# Two Binder Helices on the Acidic, Greasy Face of a Receiver Domain

The target is a response regulator receiver domain from Gulbenkiania, the kind of domain that bacteria typically switch by phosphorylating an aspartate. The site poses a mixed chemical problem. Greasy side chains run along one target helix and onto the start of another, but acids stand among them and a lysine lies in the loop nearby. A binder must cover the grease without leaving charges unpaired or facing their own kind. Every structure and outcome below is a model's computed view, not a laboratory measurement.

Target sequence: MSGWSGDGNTGMREEHTLRGASILVVDDDLDILELHKSVLEMEGYAVHTAASGSRALQVLDDIETPDLILLDFRMYDMTGVDFLARLEAEHPQLLDQTPVVFLTGMDSVPPSRAAGFIRKLTDLDRFIELVHEYASRRH

Starting minibinder sequence: SEEEKIIKFFKKVLKIIKEYPEQPKDSDDIELLLQFAFYLYRRLKELEGVDEEEVEEIVEDLEELKELVEEKIKKQ

Computed backbone of the complex, before any changes:
Amino acid sequence: MSGWSGDGNTGMREEHTLRGASILVVDDDLDILELHKSVLEMEGYAVHTAASGSRALQVLDDIETPDLILLDFRMYDMTGVDFLARLEAEHPQLLDQTPVVFLTGMDSVPPSRAAGFIRKLTDLDRFIELVHEYASRRH
Amino acid sequence: SEEEKIIKFFKKVLKIIKEYPEQPKDSDDIELLLQFAFYLYRRLKELEGVDEEEVEEIVEDLEELKELVEEKIKKQ
Repeated sequence: MSGWSGDGNTGMREEHTLRGASILVVDDDLDILELHKSVLEMEGYAVHTAASGSRALQVLDDIETPDLILLDFRMYDMTGVDFLARLEAEHPQLLDQTPVVFLTGMDSVPPSRAAGFIRKLTDLDRFIELVHEYASRRH
Repeated sequence: SEEEKIIKFFKKVLKIIKEYPEQPKDSDDIELLLQFAFYLYRRLKELEGVDEEEVEEIVEDLEELKELVEEKIKKQ
């Protein structure tokens, strides 16, 4: 039984149906990475982390497919666009199932297969709402 | 307990802000850290049975953090 996909059929229970949904957070600032992990865990998510794009690709080999990938757009080893290219090559069906959302200080990002982006200074309550919306897109 | 987890996390954010560089690579990061601190305070206030002295201590810490962040931004 795949309780995480296709079963969110009523809006009034969305928060309950997302309890335990999984998120991979990728950010090369270890303090920011840990803080995002902590906040999302307090909201009920299962959170995996990676401190680089390369490490994130390795983590994806070892975990069940996450419901959402949150990715710092500009990392020391690669950009978000570079990450998506590597992801398509190494996990070719993942983008069909899992939204990838960039975290960025900029007003826009280059066109890509990412589901969207969230600005870093987005209010934290709004950030949590956006994460909920993206994670609920059960691909 | 959930109270203890929130207080521990808040103390971690406090330490990070106090030690954060005056000239950070991303000027937005210090304000982001403050947003984490206020979020944790709000979560703490939502809990029942929280020790009021601990809440007052957190409020004092938040006021100090706000002044510190304003000074760091002003110097940039």

The binder's first two helices make the contact. On helix 2, F36 and Y39 cover the target's L35, V39 and L124, while R42 and R43 pair with the target's D125 and E43. On helix 1, I6, F9, V13 and I16 line up along the target's M42, S38, L35 and D31.

## Trial 1: K12R, L33F, R42Q, R43I

All four swaps are on the binder's helices 1 and 2. K12 lies near the target's E34, and L33 makes slight contact with I32 and L35. R42 forms a salt bridge with D125; R43 pairs with E43 and covers M42. With the swaps, computed binding goes down sharply, and the model finds no reliable placement for the binder. A likely reason is that Q42 and I43 both remove positive charge facing target acids. The starting design remains the running best.

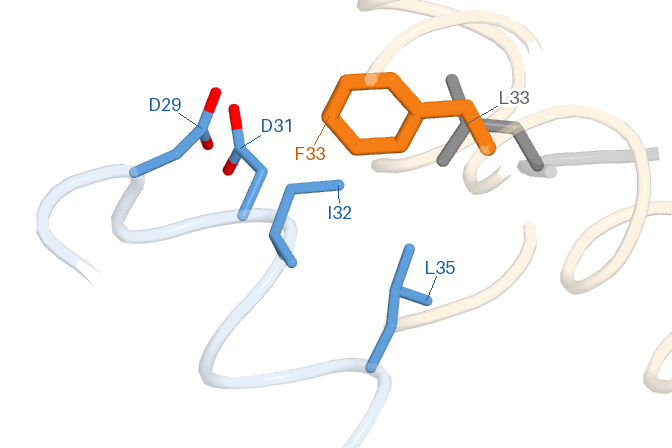
Close-up of L33F, with the old side chain in gray, the new one in orange and the target's D29, D31, I32 and L35 in blue. Here and below, any dashes link polar atoms that lie close in one sampled model; only those that persist from model to model count as bonds in the text.

## Trial 2: K12S, I16F, R42P, R43I

K12 and R43 are swapped again, now alongside I16, which rests against the target's D31, and R42, the partner of D125. This version is much less likely to bind, by the model, and its position on the target is left unresolved. Proline fits poorly inside a helix, so R42P may disturb helix 2 as well as removing a charge. The running best is unchanged.

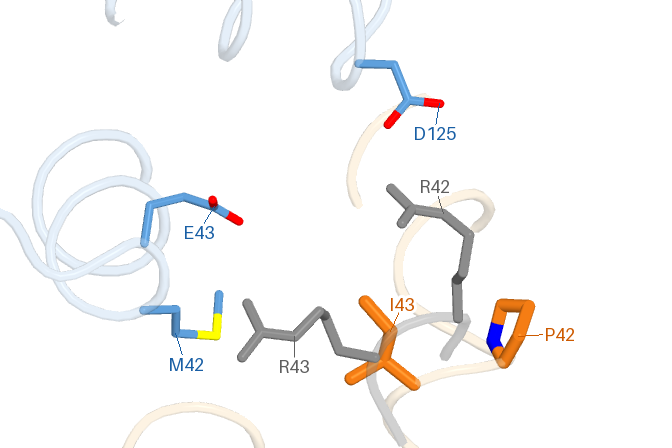
Close-up of R43I and R42P beside the target's M42, E43 and D125.

## Trial 3: E31H, F36K, Y39W, R43Q

In the running best, E31 touches the target's L121, and F36 covers L35, H36, V39 and L124. Y39 lies over V39, L124 and I128 and hydrogen-bonds to E43, which R43 also pairs with. The four swaps together are predicted to be very harmful, and no dependable interface emerges. F36K probably hurts by putting a charge among greasy target side chains, though the trial cannot isolate it. The start is still the design to beat.

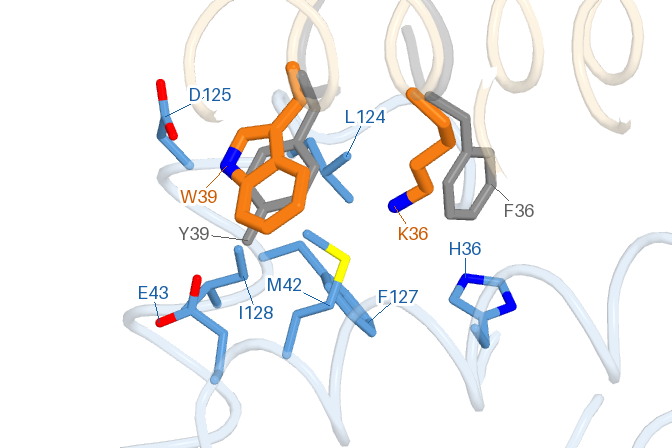
Close-up of Y39W and F36K, with the variant laid onto the earlier design's pose, near the target's H36, M42, E43, L124, D125, F127 and I128.

## Trial 4: F9D, F36G

F9 sits against the target's S38, and F36 is the broad aromatic contact over L35, H36, V39 and L124. Swapping both makes predicted binding stronger, and this design becomes the running best. D9 now hydrogen-bonds to S38, while G36 keeps only slight contact with L35 and L124. Elsewhere, K5 gains a salt bridge with E41, L32 reaches L35 and Q35 reaches L124, but V13 leaves L35. A polar partner for S38 may help; the contacts don't show why losing the F36 ring is tolerated.

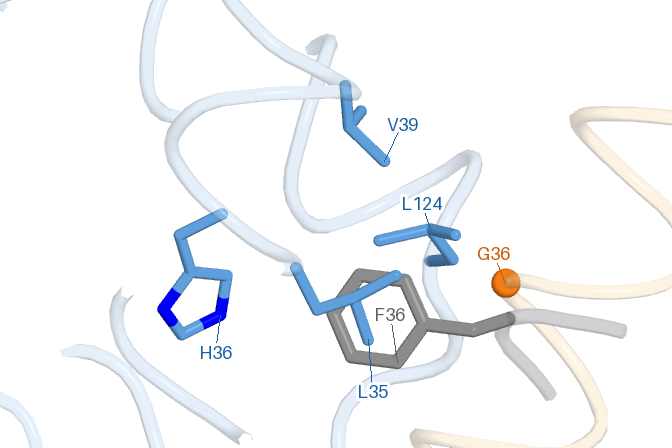
Close-up of F36G beside the target's L35, H36, V39 and L124.

## Trial 5: I16N, D29M, L33I, Y39W

I16 touches the target's D31. Binder D29 lies close to the target's own D29, an unfavorable like-charge pairing, and also touches I32. L33 covers I32 and L35; Y39 covers V39, M42, L124 and I128 and hydrogen-bonds to E43. Computed binding goes down with these swaps, so the trial 4 design stays in place. W39 keeps the greasy contacts but hydrogen-bonds to D125 instead, and N16 makes only slight contact with D31. The decline may reflect polar pairings lost elsewhere: K5 with E41, D9 with S38 and K12 with E34.

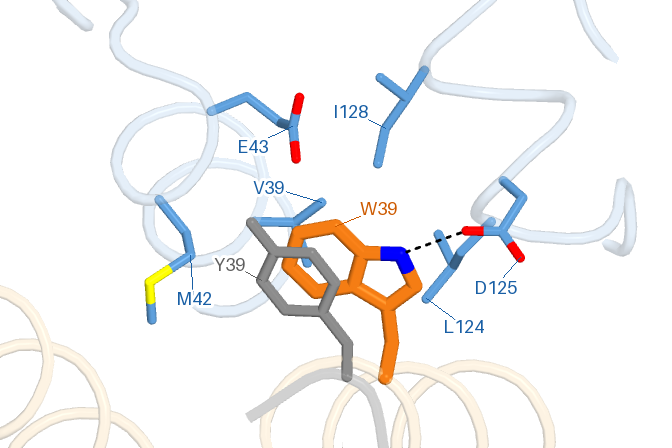
Close-up of Y39W near the target's V39, M42, E43, L124, D125 and I128.

## Trial 6: D28W, L32I, R43I

D28 touches the target's L121, and L32 covers I32 and L35. R43 pairs with E43, covers M42 and hydrogen-bonds to M42's backbone. After the swaps, predicted binding is far weaker, without a trustworthy pose to inspect. I43 can neither pair with E43 nor make that side-chain hydrogen bond, a plausible part of the loss. The running best holds.

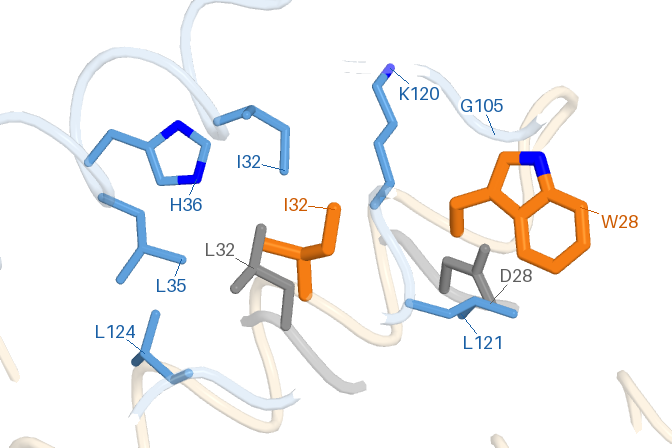
Close-up of L32I and D28W near the target's I32, L35, H36, G105, K120, L121 and L124.

## Trial 7: K12R, I16L, Q35N, G36F

K12 pairs with the target's E34, and I16 touches D31. Q35 covers L124 and hydrogen-bonds to its backbone, while G36 has only slight contact with L35 and L124. The combined swaps are predicted to be helpful, and they are carried forward. F36 again covers L35, H36, V39 and L124, probably because its ring fills space that glycine leaves open. R12 pairs with D31, L16 still touches D31, and N35 hydrogen-bonds to T122's backbone. D26 gains a salt bridge with K120, although K5 loses its pairing with E41.

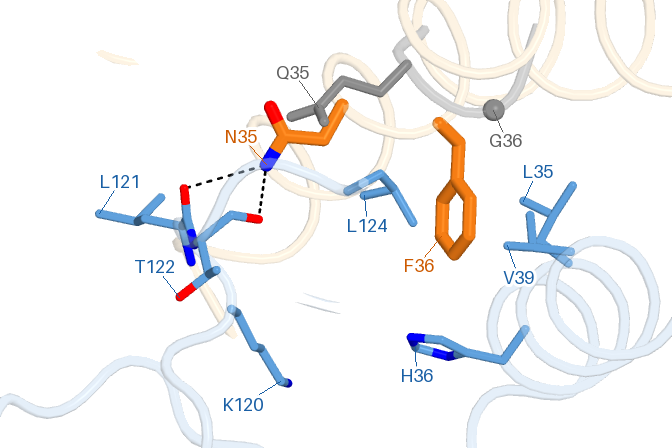
Close-up of Q35N and G36F near the target's L35, H36, V39, K120, L121, T122 and L124.

## Trial 8: I6T, L32Q, E46R

I6 covers the target's M42, L32 covers I32, and E46 has no steady target contact. The three swaps leave computed binding about level, so the running best is kept. T6 has little hold on M42, while Q32 still covers I32. R46 pairs with D125 and R42 gains D123, but D29 loses its salt bridge with K120. The new charge pairs may offset what is lost.

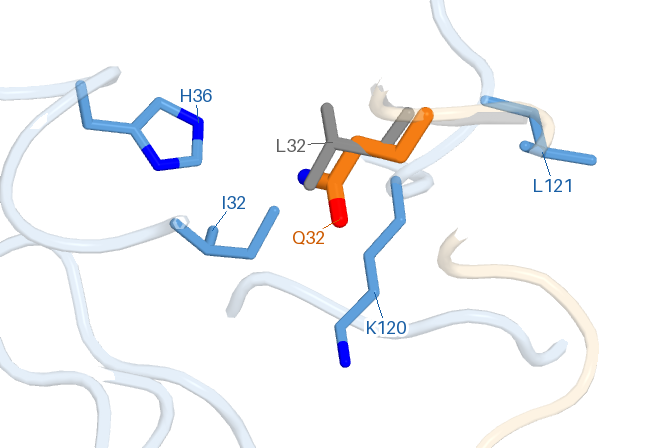
Close-up of L32Q near the target's I32, H36, K120 and L121.

## Trial 9: D9E, D28P, N35D, L40Q

D9 hydrogen-bonds to the target's S38. D28 lies at the edge of G105, K120 and L121; N35 covers L124 and hydrogen-bonds to T122's backbone; L40 covers M42. With these swaps the design is much less likely to bind, by the model, and the whole pose shifts. E9 still touches S38 but comes close to E34, and D35 has only marginal contact with D123 and L124. Repulsion between acids is a likely contributor, although Q40 still reaches M42. The trial 7 design stands.

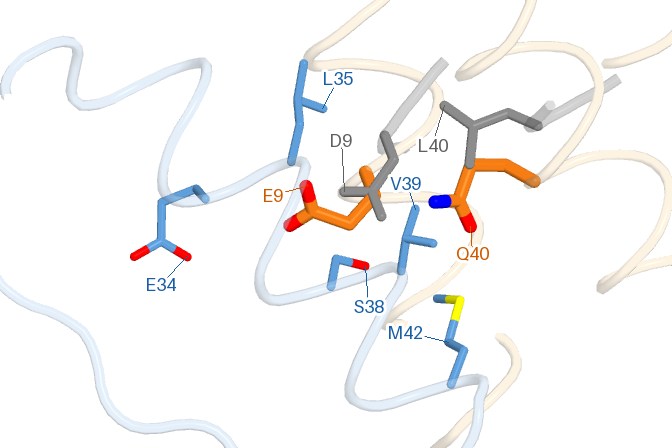
Close-up of D9E and L40Q near the target's E34, L35, S38, V39 and M42.

## Trial 10: D28A, F36L, Y39F, L40I

D28 makes its slight loop contacts, F36 covers L35, H36, V39 and L124, and L40 covers M42. Y39 joins greasy contact with V39, L124 and I128 to a hydrogen bond with the target's E43. The swaps prove severely harmful in the prediction, which offers no settled arrangement. F39 keeps the ring but lacks the hydroxyl needed to hydrogen-bond to E43, one possible reason among four changes. Nothing is carried forward.

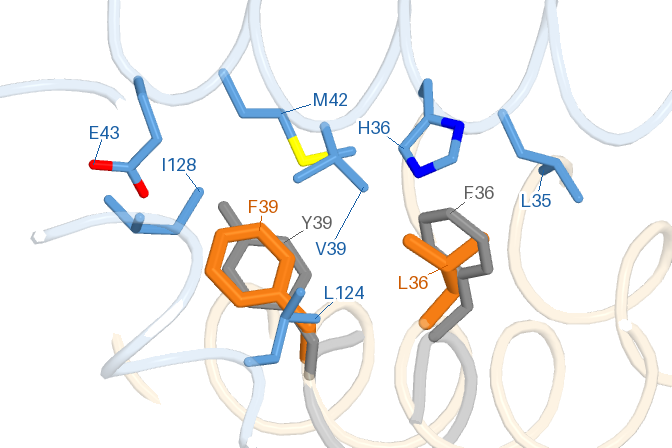
Close-up of Y39F and F36L near the target's L35, H36, V39, M42, E43, L124 and I128.

## Trial 11: D28L, F36L, L40V, R42A

F36L returns with two other changes at positions just seen, D28 and L40, plus R42A, which alters the partner of the target's D125. Computed binding drops steeply, and the binder's placement cannot be trusted. A42 has no charge to offer D125, which probably contributes, but the trial doesn't separate it from the loss of the F36 ring. The running best is untouched.

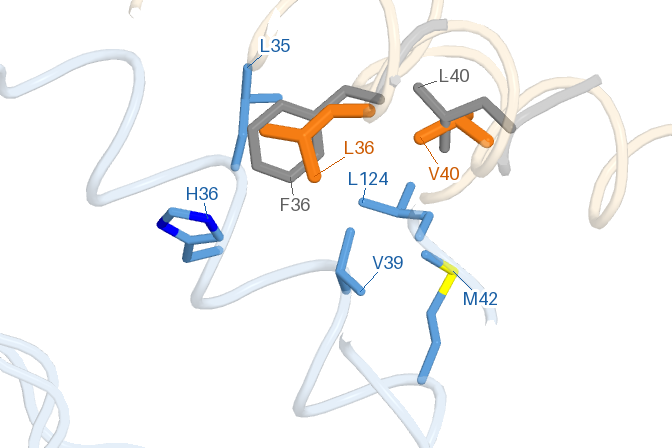
Close-up of F36L and L40V near the target's L35, H36, V39, M42 and L124.

## Trial 12: P24K, D28E, D29S, Y39L

P24 has no steady target contact, and D28 has only slight ones. Binder D29 pairs with K120 but also sits near the target's D29. Y39 covers V39, L124 and I128 and hydrogen-bonds to E43. Predicted binding is much weaker after the swaps, and the earlier design is retained. K24 does pair with the target's D29, and E28 covers L121. However, L39 loses I128 and E43, and L40 leaves M42. Leucine's lack of a polar group for E43 is a likely cost.

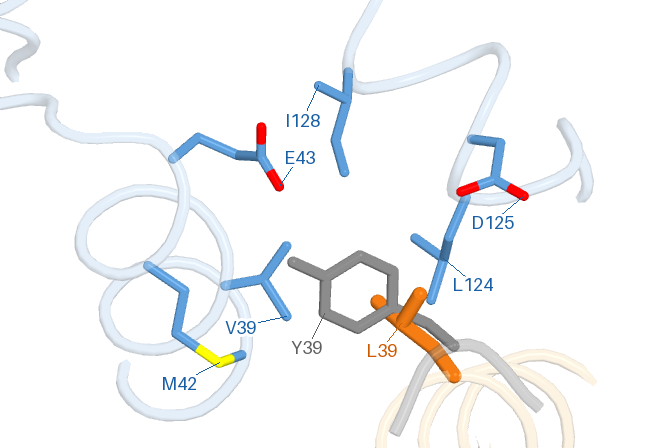
Close-up of Y39L near the target's V39, M42, E43, L124, D125 and I128.

## Trial 13: L16W, D28T, L32D, F36Y

L16 touches the target's D31, D28 brushes the loop, L32 covers I32, and F36 covers L35, H36, V39 and L124. By the model, the four swaps together do great harm, and no clear interface forms. L32D sets a charge against greasy I32, which may be part of the problem. The running best does not move.

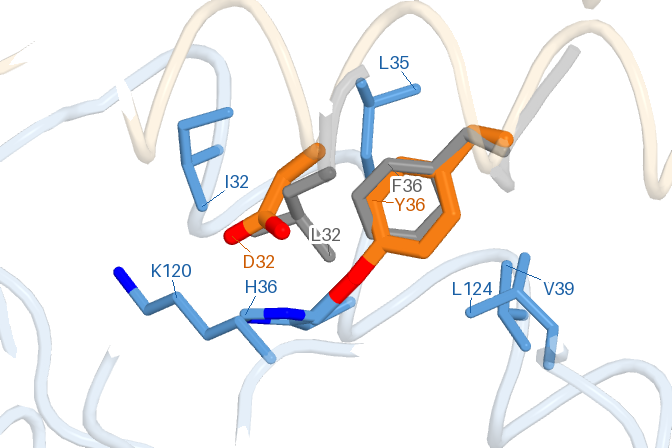
Close-up of F36Y and L32D near the target's I32, L35, H36, V39, K120 and L124.

## Trial 14: L32Q, L47I, L68E

L32 covers the target's I32; L47 and L68 have no steady target contact. Together the swaps lower computed binding, and the trial 7 design continues. Q32 touches both I32 and K120, while I47 and E68 still touch nothing steadily. D26 loses its salt bridge with K120 and L40 leaves M42, losses that may account for the decline.

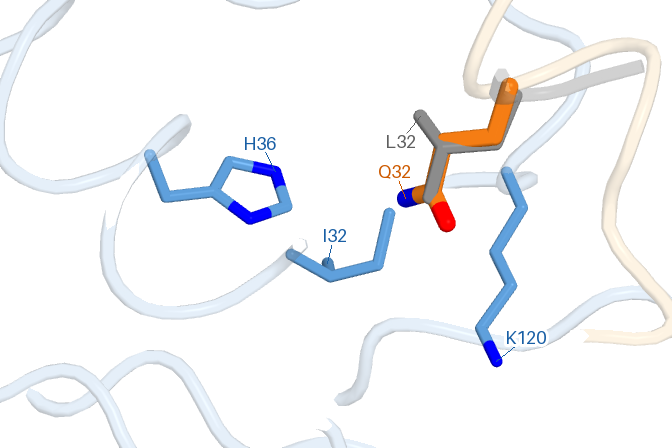
Close-up of L32Q near the target's I32, H36 and K120.

## Trial 15: D9K, Y39K, L40V, R42K

D9 hydrogen-bonds to the target's S38, Y39 covers V39, L124 and I128 and hydrogen-bonds to E43, L40 covers M42, and R42 pairs with D125. This set is far less likely to bind, by the model, and gives no convincing pose. K39 has no aromatic ring to lay over the greasy patch, a probable weakness. R42K keeps the positive charge, so loss of charge at 42 cannot be the explanation here. The running best survives.

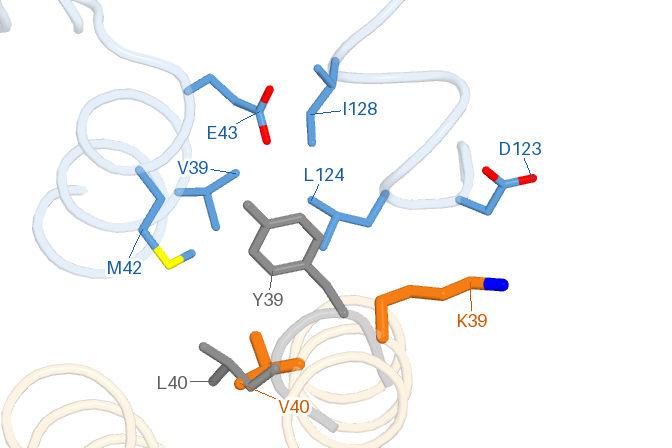
Close-up of Y39K and L40V near the target's V39, M42, E43, D123, L124 and I128.

## Trial 16: E2I, L32Q, E46R

E2 and E46 have no steady target contact, and L32 covers the target's I32. With the three swaps, predicted binding is stronger, and the design becomes the running best. I2 now covers M42, Q32 stays on I32, and R46 makes slight contact with D125. K5 reaches S38 and M42, and R42 gains a salt bridge with D123. L32Q and E46R also appear in trial 8, there with I6T and no clear change; here added greasy contact at M42 may tip the balance.

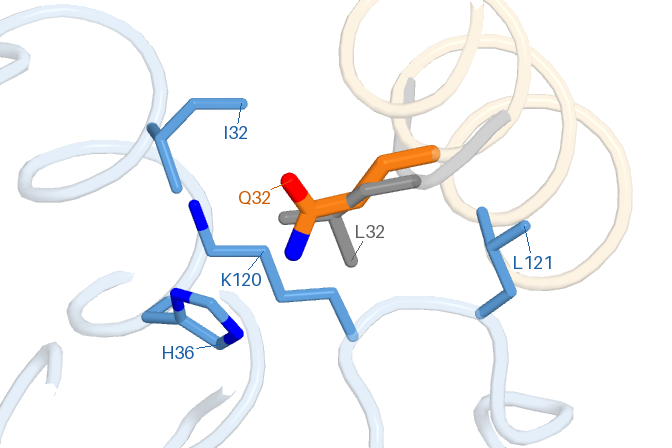
Close-up of L32Q near the target's I32, H36, K120 and L121.

## Trial 17: D28E, D29S, F38K, V59E

D28 touches the target's L121, and binder D29 lies near the target's D29. F38 and V59 have no steady target contact. Computed binding goes up with these swaps, and all four are carried forward. E28 forms a salt bridge with K120, while S29 only grazes the target's D29. Relief of the like-charge clash is a reasonable inference, but F38K and V59E act without steady target contact, so their share is unknown.

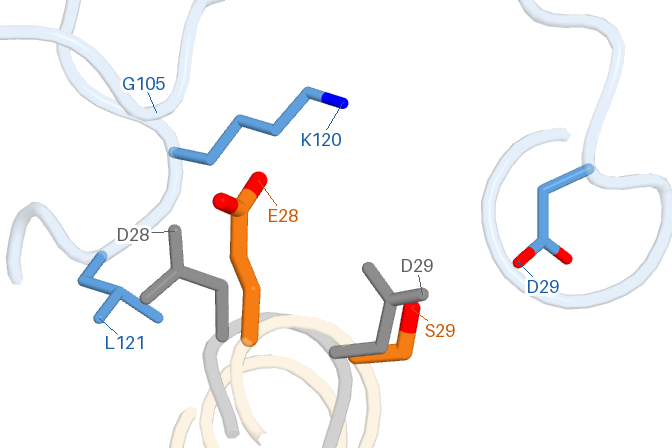
Close-up of D28E and D29S near the target's D29, G105, K120 and L121.

## Trial 18: K5M, E31Q

K5 covers the target's S38 and M42 and pairs with E41; E31 touches L121. Swapping both is predicted to be essentially harmless, with no gain to carry forward. M5 keeps M42 but gives up S38 and the salt bridge, Q31 stays on L121, and D9 adds contact with L35. The retained greasy contact may cushion the lost charge pair.

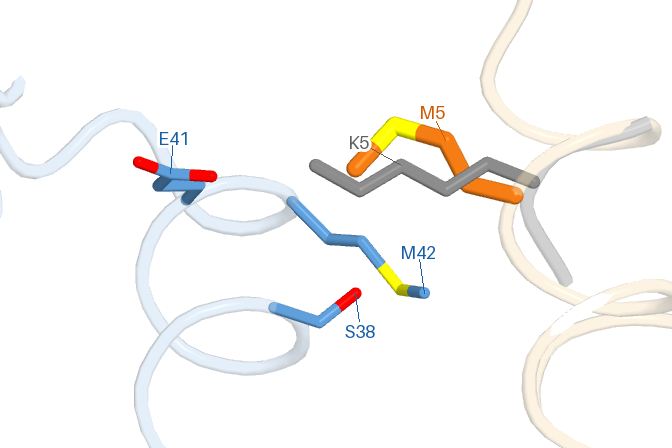
Close-up of K5M near the target's S38, E41 and M42.

## Trial 19: N35D, F36Y, R42Y

N35 hydrogen-bonds to the backbone of the target's L121, F36 covers L35, H36, V39 and L124, and R42 pairs with D123 and D125. The three swaps send computed binding down steeply, and the model commits to no interface. Y42 removes the positive charge facing two acids, a likely part of the loss. The trial 17 design remains the running best.

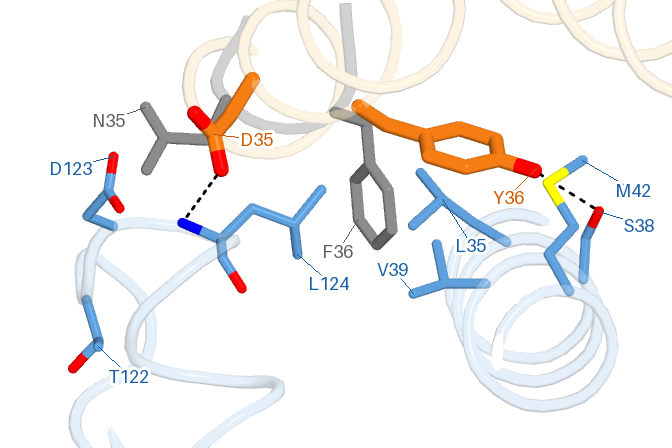
Close-up of F36Y and N35D near the target's L35, S38, V39, M42, T122, D123 and L124.

## The best design overall

The trial 17 design is the overall best, with computed binding far stronger than the start's and a confidently predicted interface.

Final sequence: SIEEKIIKDFKRVLKLIKEYPEQPKDSESIEQLLNFAKYLYRRLKRLEGVDEEEVEEIEEDLEELKELVEEKIKKQ

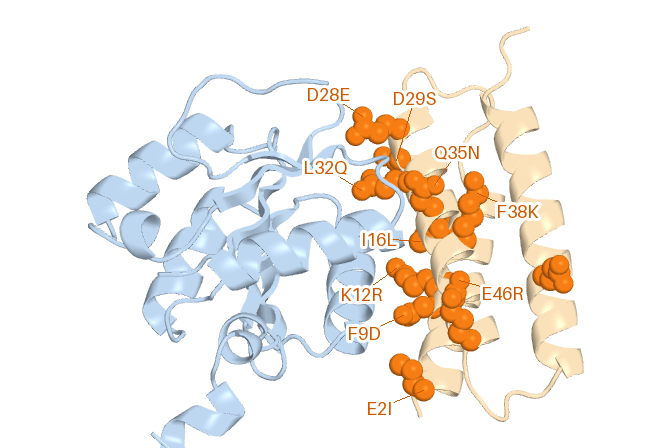
The whole final complex, with the target in pale blue, the binder in pale orange and the side chains that differ from the start as orange spheres.

## What this target wants from a binder

The predictions favor a greasy center held in place by matched charges. On helix 2, position 36 favors phenylalanine over the target's L35, H36, V39 and L124; sets with leucine, tyrosine or lysine there all fail. Glycine appears in one improved design, so the ring is not strictly required in every context. Position 39 favors tyrosine, which combines an aromatic surface with a hydrogen bond to E43. Leucine at 40 suits M42. None of the replacements tried at 39 or 40 belongs to an improved set, though none was tested alone.

Arginines at 42 and 43 answer the acids D123, D125 and E43, and every set that replaces either one loses. Position 35 favors a neutral side chain that can hydrogen-bond to the loop backbone, as asparagine does; both sets with aspartate there fail. Position 32 accepts leucine or glutamine against I32, with results that depend on the accompanying swaps.

On helix 1, the favored pattern is a greasy residue at 2 and 6 for M42, aspartate at 9 for S38, valine at 13 for L35, and arginine at 12 with leucine at 16 near D31. Position 5 tolerates lysine or methionine. At the loop, glutamate at 28 can pair with K120, while serine at 29 avoids crowding the target's D29 with another acid.

What to avoid, on this evidence, is an acid near E34 or D123, a charge set into the greasy center, or the loss of the arginines facing the acids. Because the swaps came in groups, these remain predicted preferences, not proven single-residue effects.